Biochemist: The target is 7,8-dihydroneopterin aldolase from Actinomycetota: MTQKIQIKGLRVYGYHGVMEHERDEGQYFIIDASIKVDAKRASSTDDISNTVSYAEIAQLIADNVRHNPVNLLETLAQRIADEVLLAARPWAKSVKITVSKPDAPIDLYFDTVAVTAKAKRQS

The starting nanobody, numbered sequentially along its chain, is: QVQLQESGGGLVQAGGSLRLSCAASGSSSSIFRAGWYRQAPGKQRELVAVIRPKSINYADSVKGRFTISRDNAKNTVYLQMDSLRPEDTAVYYCNALMRSNLKTTYWGQGTQVTVSS

Structure prediction before any mutation:
């Protein structure tokens, strides 16, 4: 049985970007996470030790975004995906991370620009 | 050439208010994003507030007391400073990113704010 844990709209302040004002001032990033897990043991035994804590995963994501600035959204998204997959062992099969940058310095009208990265458990 | 002019600084007693302005001239381009910075004697320059197209952020030390805003018709950014404290004493600088060139920013010359106890 495969279930999905989703964290949607996690808003975190970070300093990622190529421009000096982005690195100095920061901006909000929005993180959407989707984690495919084997929830069979947790749901059949009602035991949190047999599933992934979404609270711990949310905190891990927020900490990742708050520190160690990178230049590209692609780099950030992949870094988050890889760390979440590792932290959610052994239950997570795959992780999908979307990082949105609503204040990207582009003089056009849009809701956001975003990048999606995936990490998958190797068999 | 883009020029930024800060104004509105001065001497004020603790608990008082000031409103700083940063007006952009020398271009028909409007401000995309602007930040207010301050530098006290013997200290490093620090971010006070930033206004971006979809968000505003403040340094923790000024949250609830300072308000950044903008008037696009006047191509001007404001910093309303209420409940001023002696530790707010500094030269305040505006830094702006103009829509005509999203790869560089411009600095104003600064305006002095002095808060007496």
């Amino acid at each position: 049985m495969t279930q999905k844990i989703q964290i949607k709209g996690l808003r975190v302040y970070g300093y990622h970007g190529v421009m000096e004002h982005e690195r100095d001032e920061g901006q909000y990033f929005i993180i959407d996470a989707s984690i495919k897990v084997d929830a069979k043991r947790a749901s059949s035994t009602d035991d949190i030790s047999n599933t992934v804590s979404y609270a711990e995963i949310a905190q891990l994501i927020a900490d990742n975004v708050r520190h160690n600035p990178v230049n590209l959204l692609e780099t950030l998204a992949q870094r988050i995906a890889d760390e979440v997959l590792l932290a959610a062992r052994p239950w997570a099969k795959s992780v999908k991370i979307t990082v949105s940058k609503p204040d990207a310095p582009i003089d056009l009208y849009f809701d956001t620009v975003a990048v999606t990265a995936k990490a998958k458990r190797q068999s | 050439q883009v020029q930024l002019q800060e104004s509105g600084g001065g001497l004020v007693q603790a608990g008082g208010s000031l409103r700083l302005s940063c007006a952009a001239s020398g271009s028909s381009s409007s401000i995309f994003r602007a930040g207010w910075y301050r530098q006290a004697p013997g200290k490093q320059r620090e971010l006070v507030a930033v206004i971006r197209p979809k968000s505003i952020n403040y340094a923790d030390s000024v949250k609830g007391r300072f308000t950044i805003s903008r008037d696009n018709a006047k191509n001007t950014v404001y910093l309303q400073m209420d409940s001023l404290r002696p530790e707010d004493t500094a030269v305040y600088y505006c830094n702006a990113l103009m829509r005509s060139n999203l790869k560089t920013t411009y600095w104003g010359q600064g305006t002095q704010v002095t808060v007496s106890s």

Structural biologist: All structures and outcomes here are model predictions, untested by experiment.

Biochemist: Is S55P, in CDR2, bad news for binding?

Structural biologist: Yes, predicted binding suffers badly. Binder Ser55 hydrogen-bonds to target Asp103, whereas proline leaves no reliable docking arrangement. Its ring may distort the loop. The starting design remains our reference.

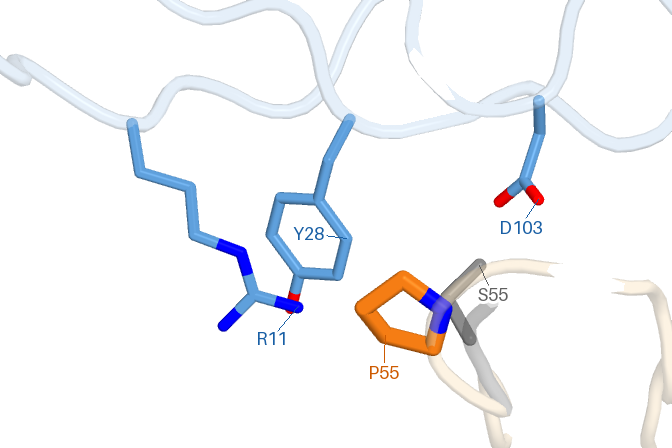
S55P overlaid on the earlier pose near target Arg11, Tyr28 and Asp103, with the old side chain gray, the new orange and target residues blue. These views use one predicted model apiece and draw its polar contacts as dashes; only those that persist from model to model count as bonds in the text.

Biochemist: Would L97Y, R99K and K103Y together, all in CDR3, make binding worse or better?

Structural biologist: Much worse, the model suggests. In the reference, Leu97 rests against target His21, Arg99 pairs with target Asp107, and Lys103 grazes target Met19. The candidate has no dependable pose, and no single replacement can be blamed.

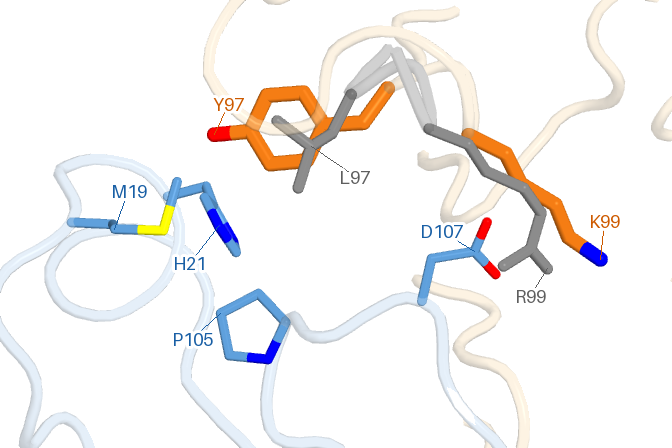
L97Y and R99K with target Met19, His21, Pro105 and Asp107.

Biochemist: Is R52S, in CDR2, likely to reinforce the interaction?

Structural biologist: Yes, likely reinforced. Arginine forms a salt bridge with target Glu25 and hydrogen-bonds to His21 and the Gly26 backbone, while serine merely touches target Asp103. But binder Arg33 takes over the Gly26 bond, and Pro53 and Lys54 gain packing, so removing bulk may let neighbors settle. This becomes the reference.

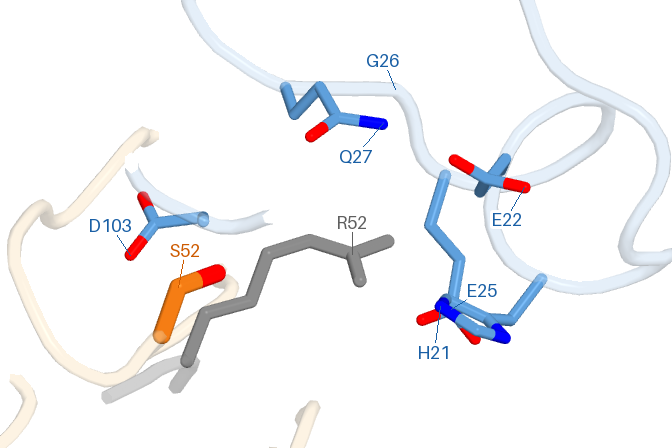
R52S with target His21, Glu25, Gly26 and Asp103.

Biochemist: How does P53N, next door, change affinity?

Structural biologist: It probably lowers it. Proline sits against target Asp103, which asparagine only brushes, and binder Asn57 loses its hydrogen bond to target Tyr28. The ring may help shape CDR2, and it stays.

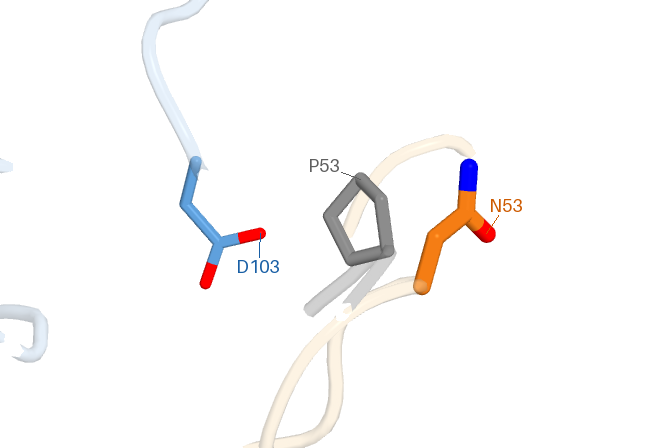
P53N with target Asp103.

Biochemist: Would S55V compromise the binder's hold?

Structural biologist: Yes, probably severely. Serine here touches target Tyr28 as well as bonding to Asp103, but with valine no convincing complex emerges. A branched, nonpolar side chain may fit this polar spot poorly.

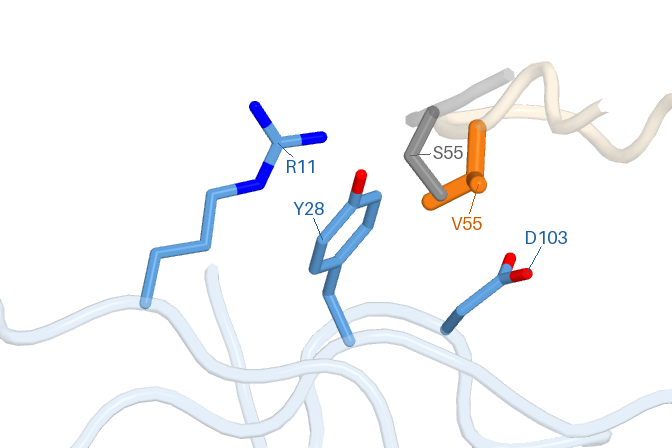
S55V with target Arg11, Tyr28 and Asp103.

Biochemist: Does S52I spell trouble for binding?

Structural biologist: Yes, a large drop is predicted. Isoleucine keeps serine's contact with target Asp103 and adds Gln27, yet binder Pro53 loses its packing and Asn57 its bond to target Tyr28. Branching so near the backbone may displace the loop. Serine stays.

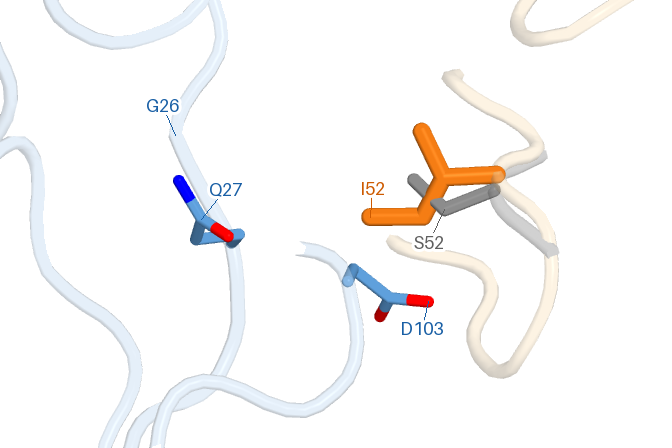
S52I with target Gly26, Gln27 and Asp103.

Biochemist: Would R33G in CDR1, S52N in CDR2 and L102F in CDR3 together help or hurt?

Structural biologist: They are expected to hurt greatly. In the reference, Arg33 engages target His21, Glu25 and Gly26, Ser52 meets Asp103, and Leu102 lies against Pro105 and Ile106. The candidate cannot be placed with confidence. Losing the charge is a plausible cause, but the effects are inseparable.

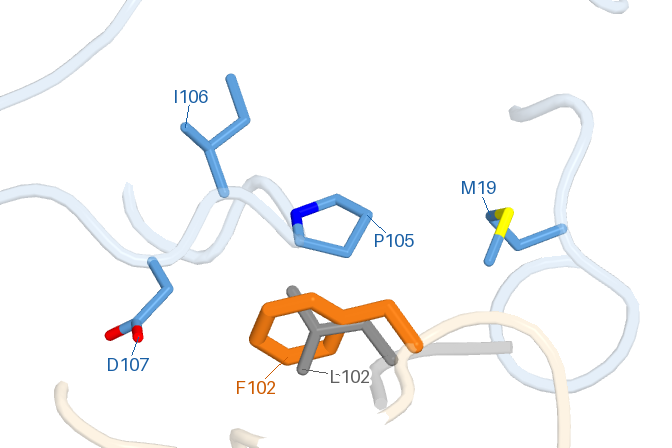
L102F overlaid on the earlier pose near target Met19, Pro105, Ile106 and Asp107.

Biochemist: Is R33V alone likely to strengthen the interaction?

Structural biologist: No, it likely undermines it badly. The salt bridge to target Glu25 disappears and the nanobody docks differently, with valine against target Ile48. That suggests a long, positive side chain here anchors the pose, so we keep arginine.

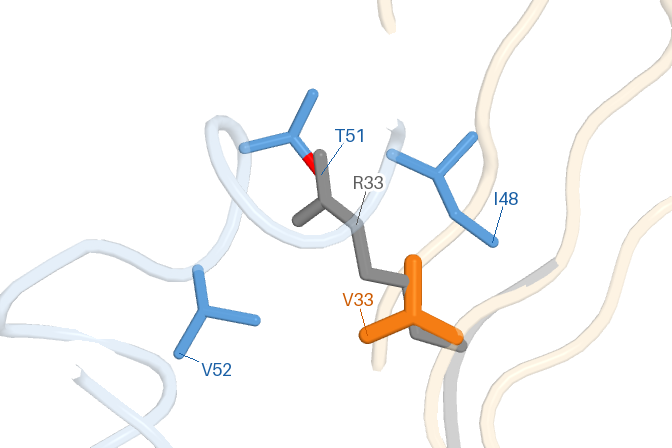
R33V, with the old binder overlaid on the new pose, near target Ile48, Thr51 and Val52.

Biochemist: What does S55R do to affinity?

Structural biologist: It probably lowers it sharply. Serine's contacts with target Tyr28 and Asp103 give way to an uncertain pose. Arginine could in principle pair with the aspartate, but it may be too large, or repelled by nearby target Arg11.

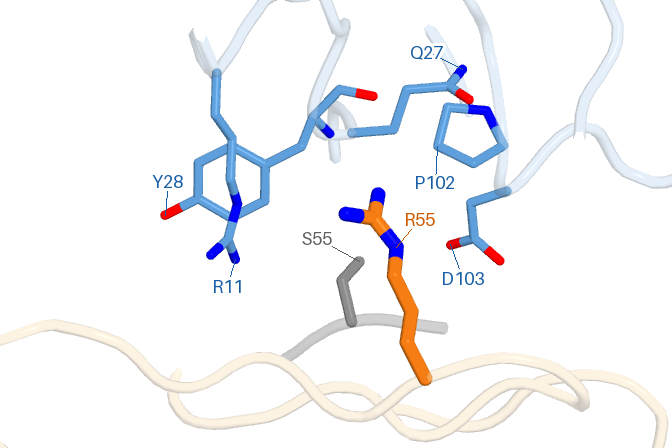
S55R with target Arg11, Tyr28 and Asp103.

Biochemist: Would N95R, at the base of CDR3, loosen the hold?

Structural biologist: Unlikely; it probably tightens. Asparagine hydrogen-bonds to target Glu25, whereas arginine forms salt bridges with target Glu20, Asp24 and Glu25 and leans on His21. A long, positive side chain seems well matched to this acidic helix. The candidate becomes the reference.

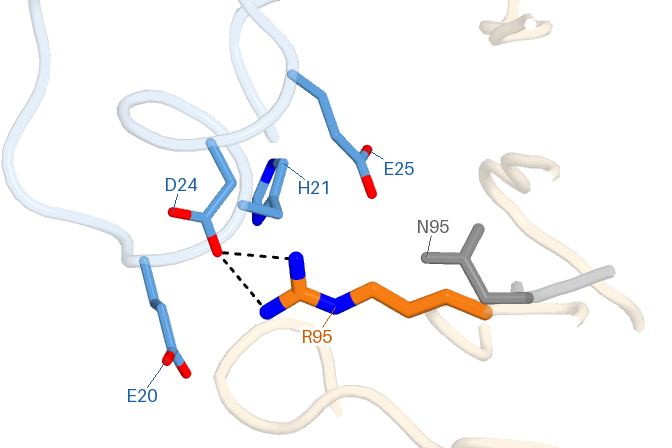
N95R with target Glu20, His21, Asp24 and Glu25.

Biochemist: Is S55N bad news?

Structural biologist: No, the prediction is neutral. Asparagine keeps the contact with target Tyr28 and drops the hydrogen bond to Asp103. So that bond looks dispensable, and being small and polar may matter more. The reference retains serine.

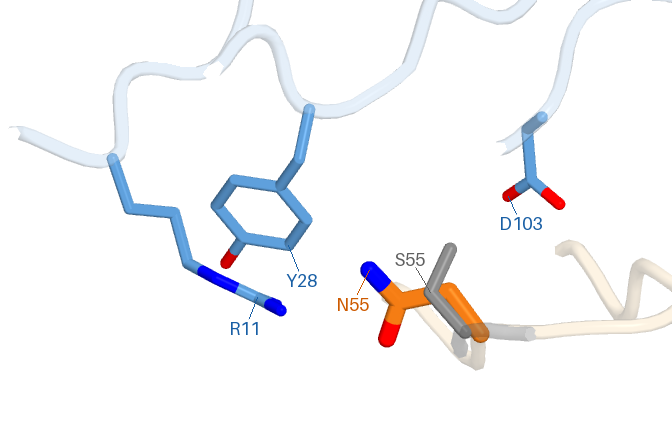
S55N with target Arg11, Tyr28 and Asp103.

Biochemist: Would R95L make this a worse binder or a better one?

Structural biologist: Worse, by prediction. Leucine touches target Glu25 but cannot replace arginine's salt bridges, and binder Arg33 also loses its own bridge to Glu25. This supports a preference for positive charge here, and Arg95 stays.

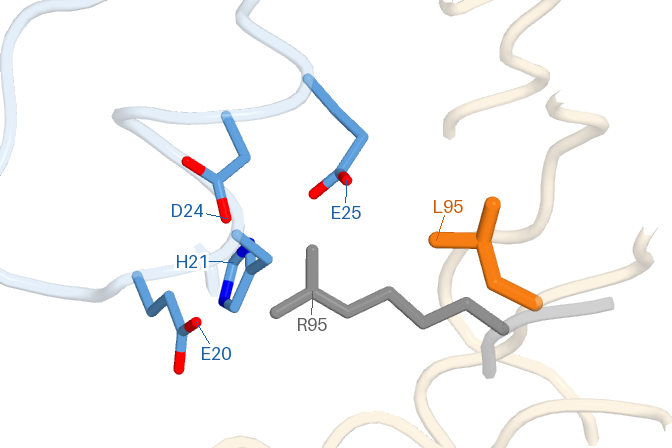
R95L with target Glu20, His21, Asp24 and Glu25.

Biochemist: Are S52R and R95N, plus N101S in CDR3, likely to reinforce the interaction?

Structural biologist: No, they likely weaken it greatly. Arg52 regains its bonds to target His21, Glu25 and Gly26, but Asn95 has no stable contact, so the bridges from that position vanish. Binder position 101 makes no lasting contact either way. The drop is consistent with undoing both earlier gains, though the shares are unknown.

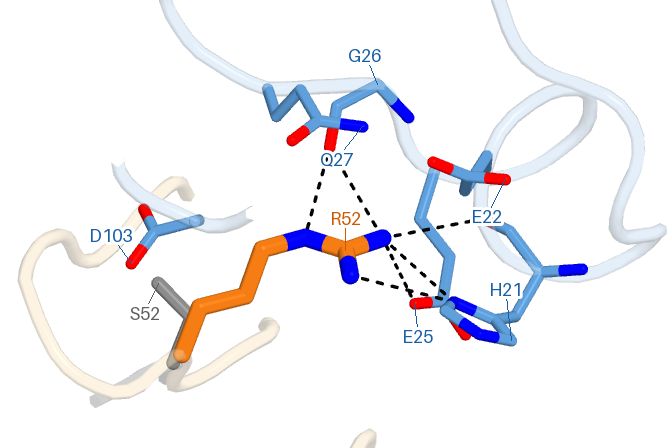
S52R with target His21, Glu25, Gly26 and Asp103.

Biochemist: How do R33K, S52L and S55N together change affinity?

Structural biologist: They probably raise it. Lys33 keeps the salt bridge to target Glu25 and trades the Gly26 bond for hydrogen bonds to His21. Leu52 packs against target Asp103, where serine was hydrogen-bonding, and Asn55 now bonds to target Arg11 and Asp103. Binder Arg95 loses its bridge to Glu20.

Leucine branches farther out than isoleucine, which may explain why it is accommodated, though the surroundings differ too. No replacement earns individual credit, and all three enter the reference.

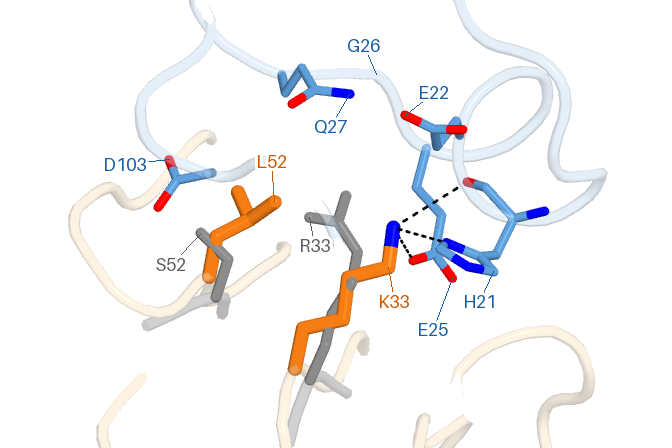
R33K and S52L with target His21, Glu25, Gly26 and Asp103.

Biochemist: Would P53L compromise the hold?

Structural biologist: Yes, it likely would. Proline's packing against target Asp103 becomes glancing contact with Pro102, Asp103, Ala104 and Ile106, and binder Lys54 loses its hydrogen bond to the target's Pro102 backbone. As with asparagine, the loop may miss proline's rigidity. Pro53 stays.

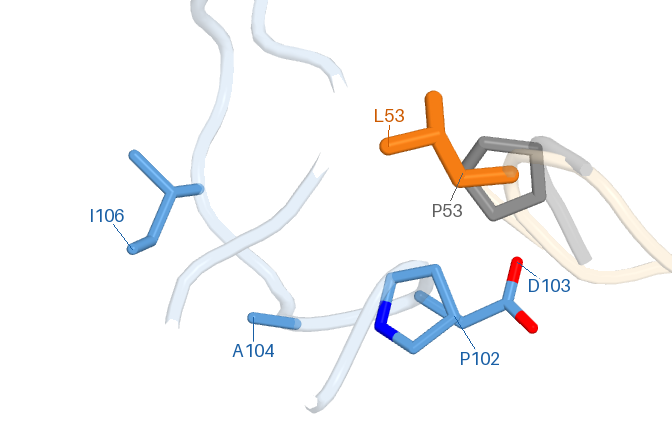
P53L with target Pro102, Asp103, Ala104 and Ile106.

Biochemist: Is N55S bad news for binding?

Structural biologist: No, predicted binding is about the same. Serine gives up the bond to target Arg11 but keeps the Tyr28 and Asp103 contacts. This suggests the preceding gain comes from Lys33, Leu52 or both. The reference keeps asparagine.

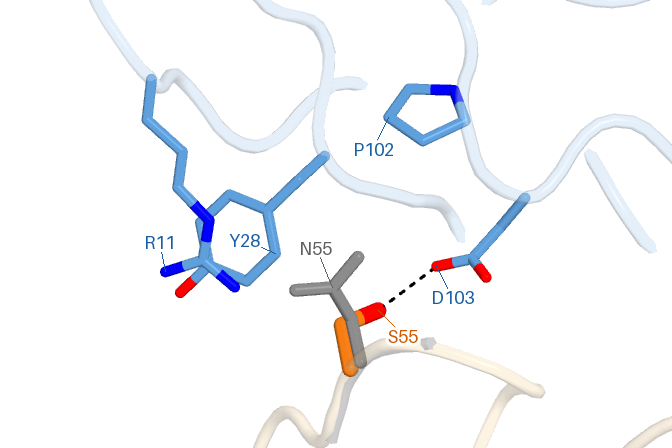
N55S with target Arg11, Tyr28 and Asp103.

Biochemist: Which design comes out best overall?

Structural biologist: The one carrying R33K, R52L, S55N and N95R relative to the start. It is predicted to bind far better, with a confidently modelled interface: QVQLQESGGGLVQAGGSLRLSCAASGSSSSIFKAGWYRQAPGKQRELVAVILPKNINYADSVKGRFTISRDNAKNTVYLQMDSLRPEDTAVYYCRALMRSNLKTTYWGQGTQVTVSS

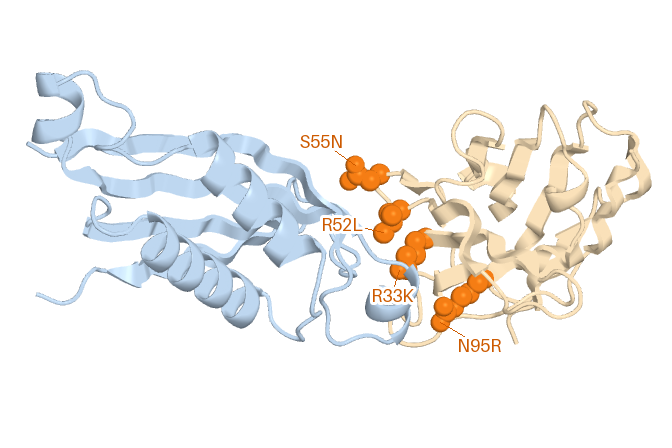
The final complex, with the target pale blue, the binder pale orange and side chains that differ from the start as orange spheres.

Biochemist: So what does this target want from a binder?

Structural biologist: The predictions favor positive charge facing its acidic helix: lysine or arginine at binder position 33 for target Glu25 and His21, and arginine at 95 for Asp24 and Glu25. Around target Asp103, they favor proline at binder position 53, serine or asparagine at 55, and serine at 52, or leucine there alongside Lys33.

Other binder contacts are never varied alone, so their preferences are less certain. Tyr37 and Leu47 meet target Glu25, Phe32 meets Pro105, and Lys54 bonds to the backbone of Pro102 and Phe110. Asn57 engages Tyr13 and Tyr28, Leu97 touches His21, and Arg99 and Leu102 hold Asp107.

The predictions argue against uncharged residues at 33 or 95, arginine or isoleucine at 52, replacing Pro53, and proline, valine or arginine at 55. An added contact seems worth little if it unsettles the rest of the loop.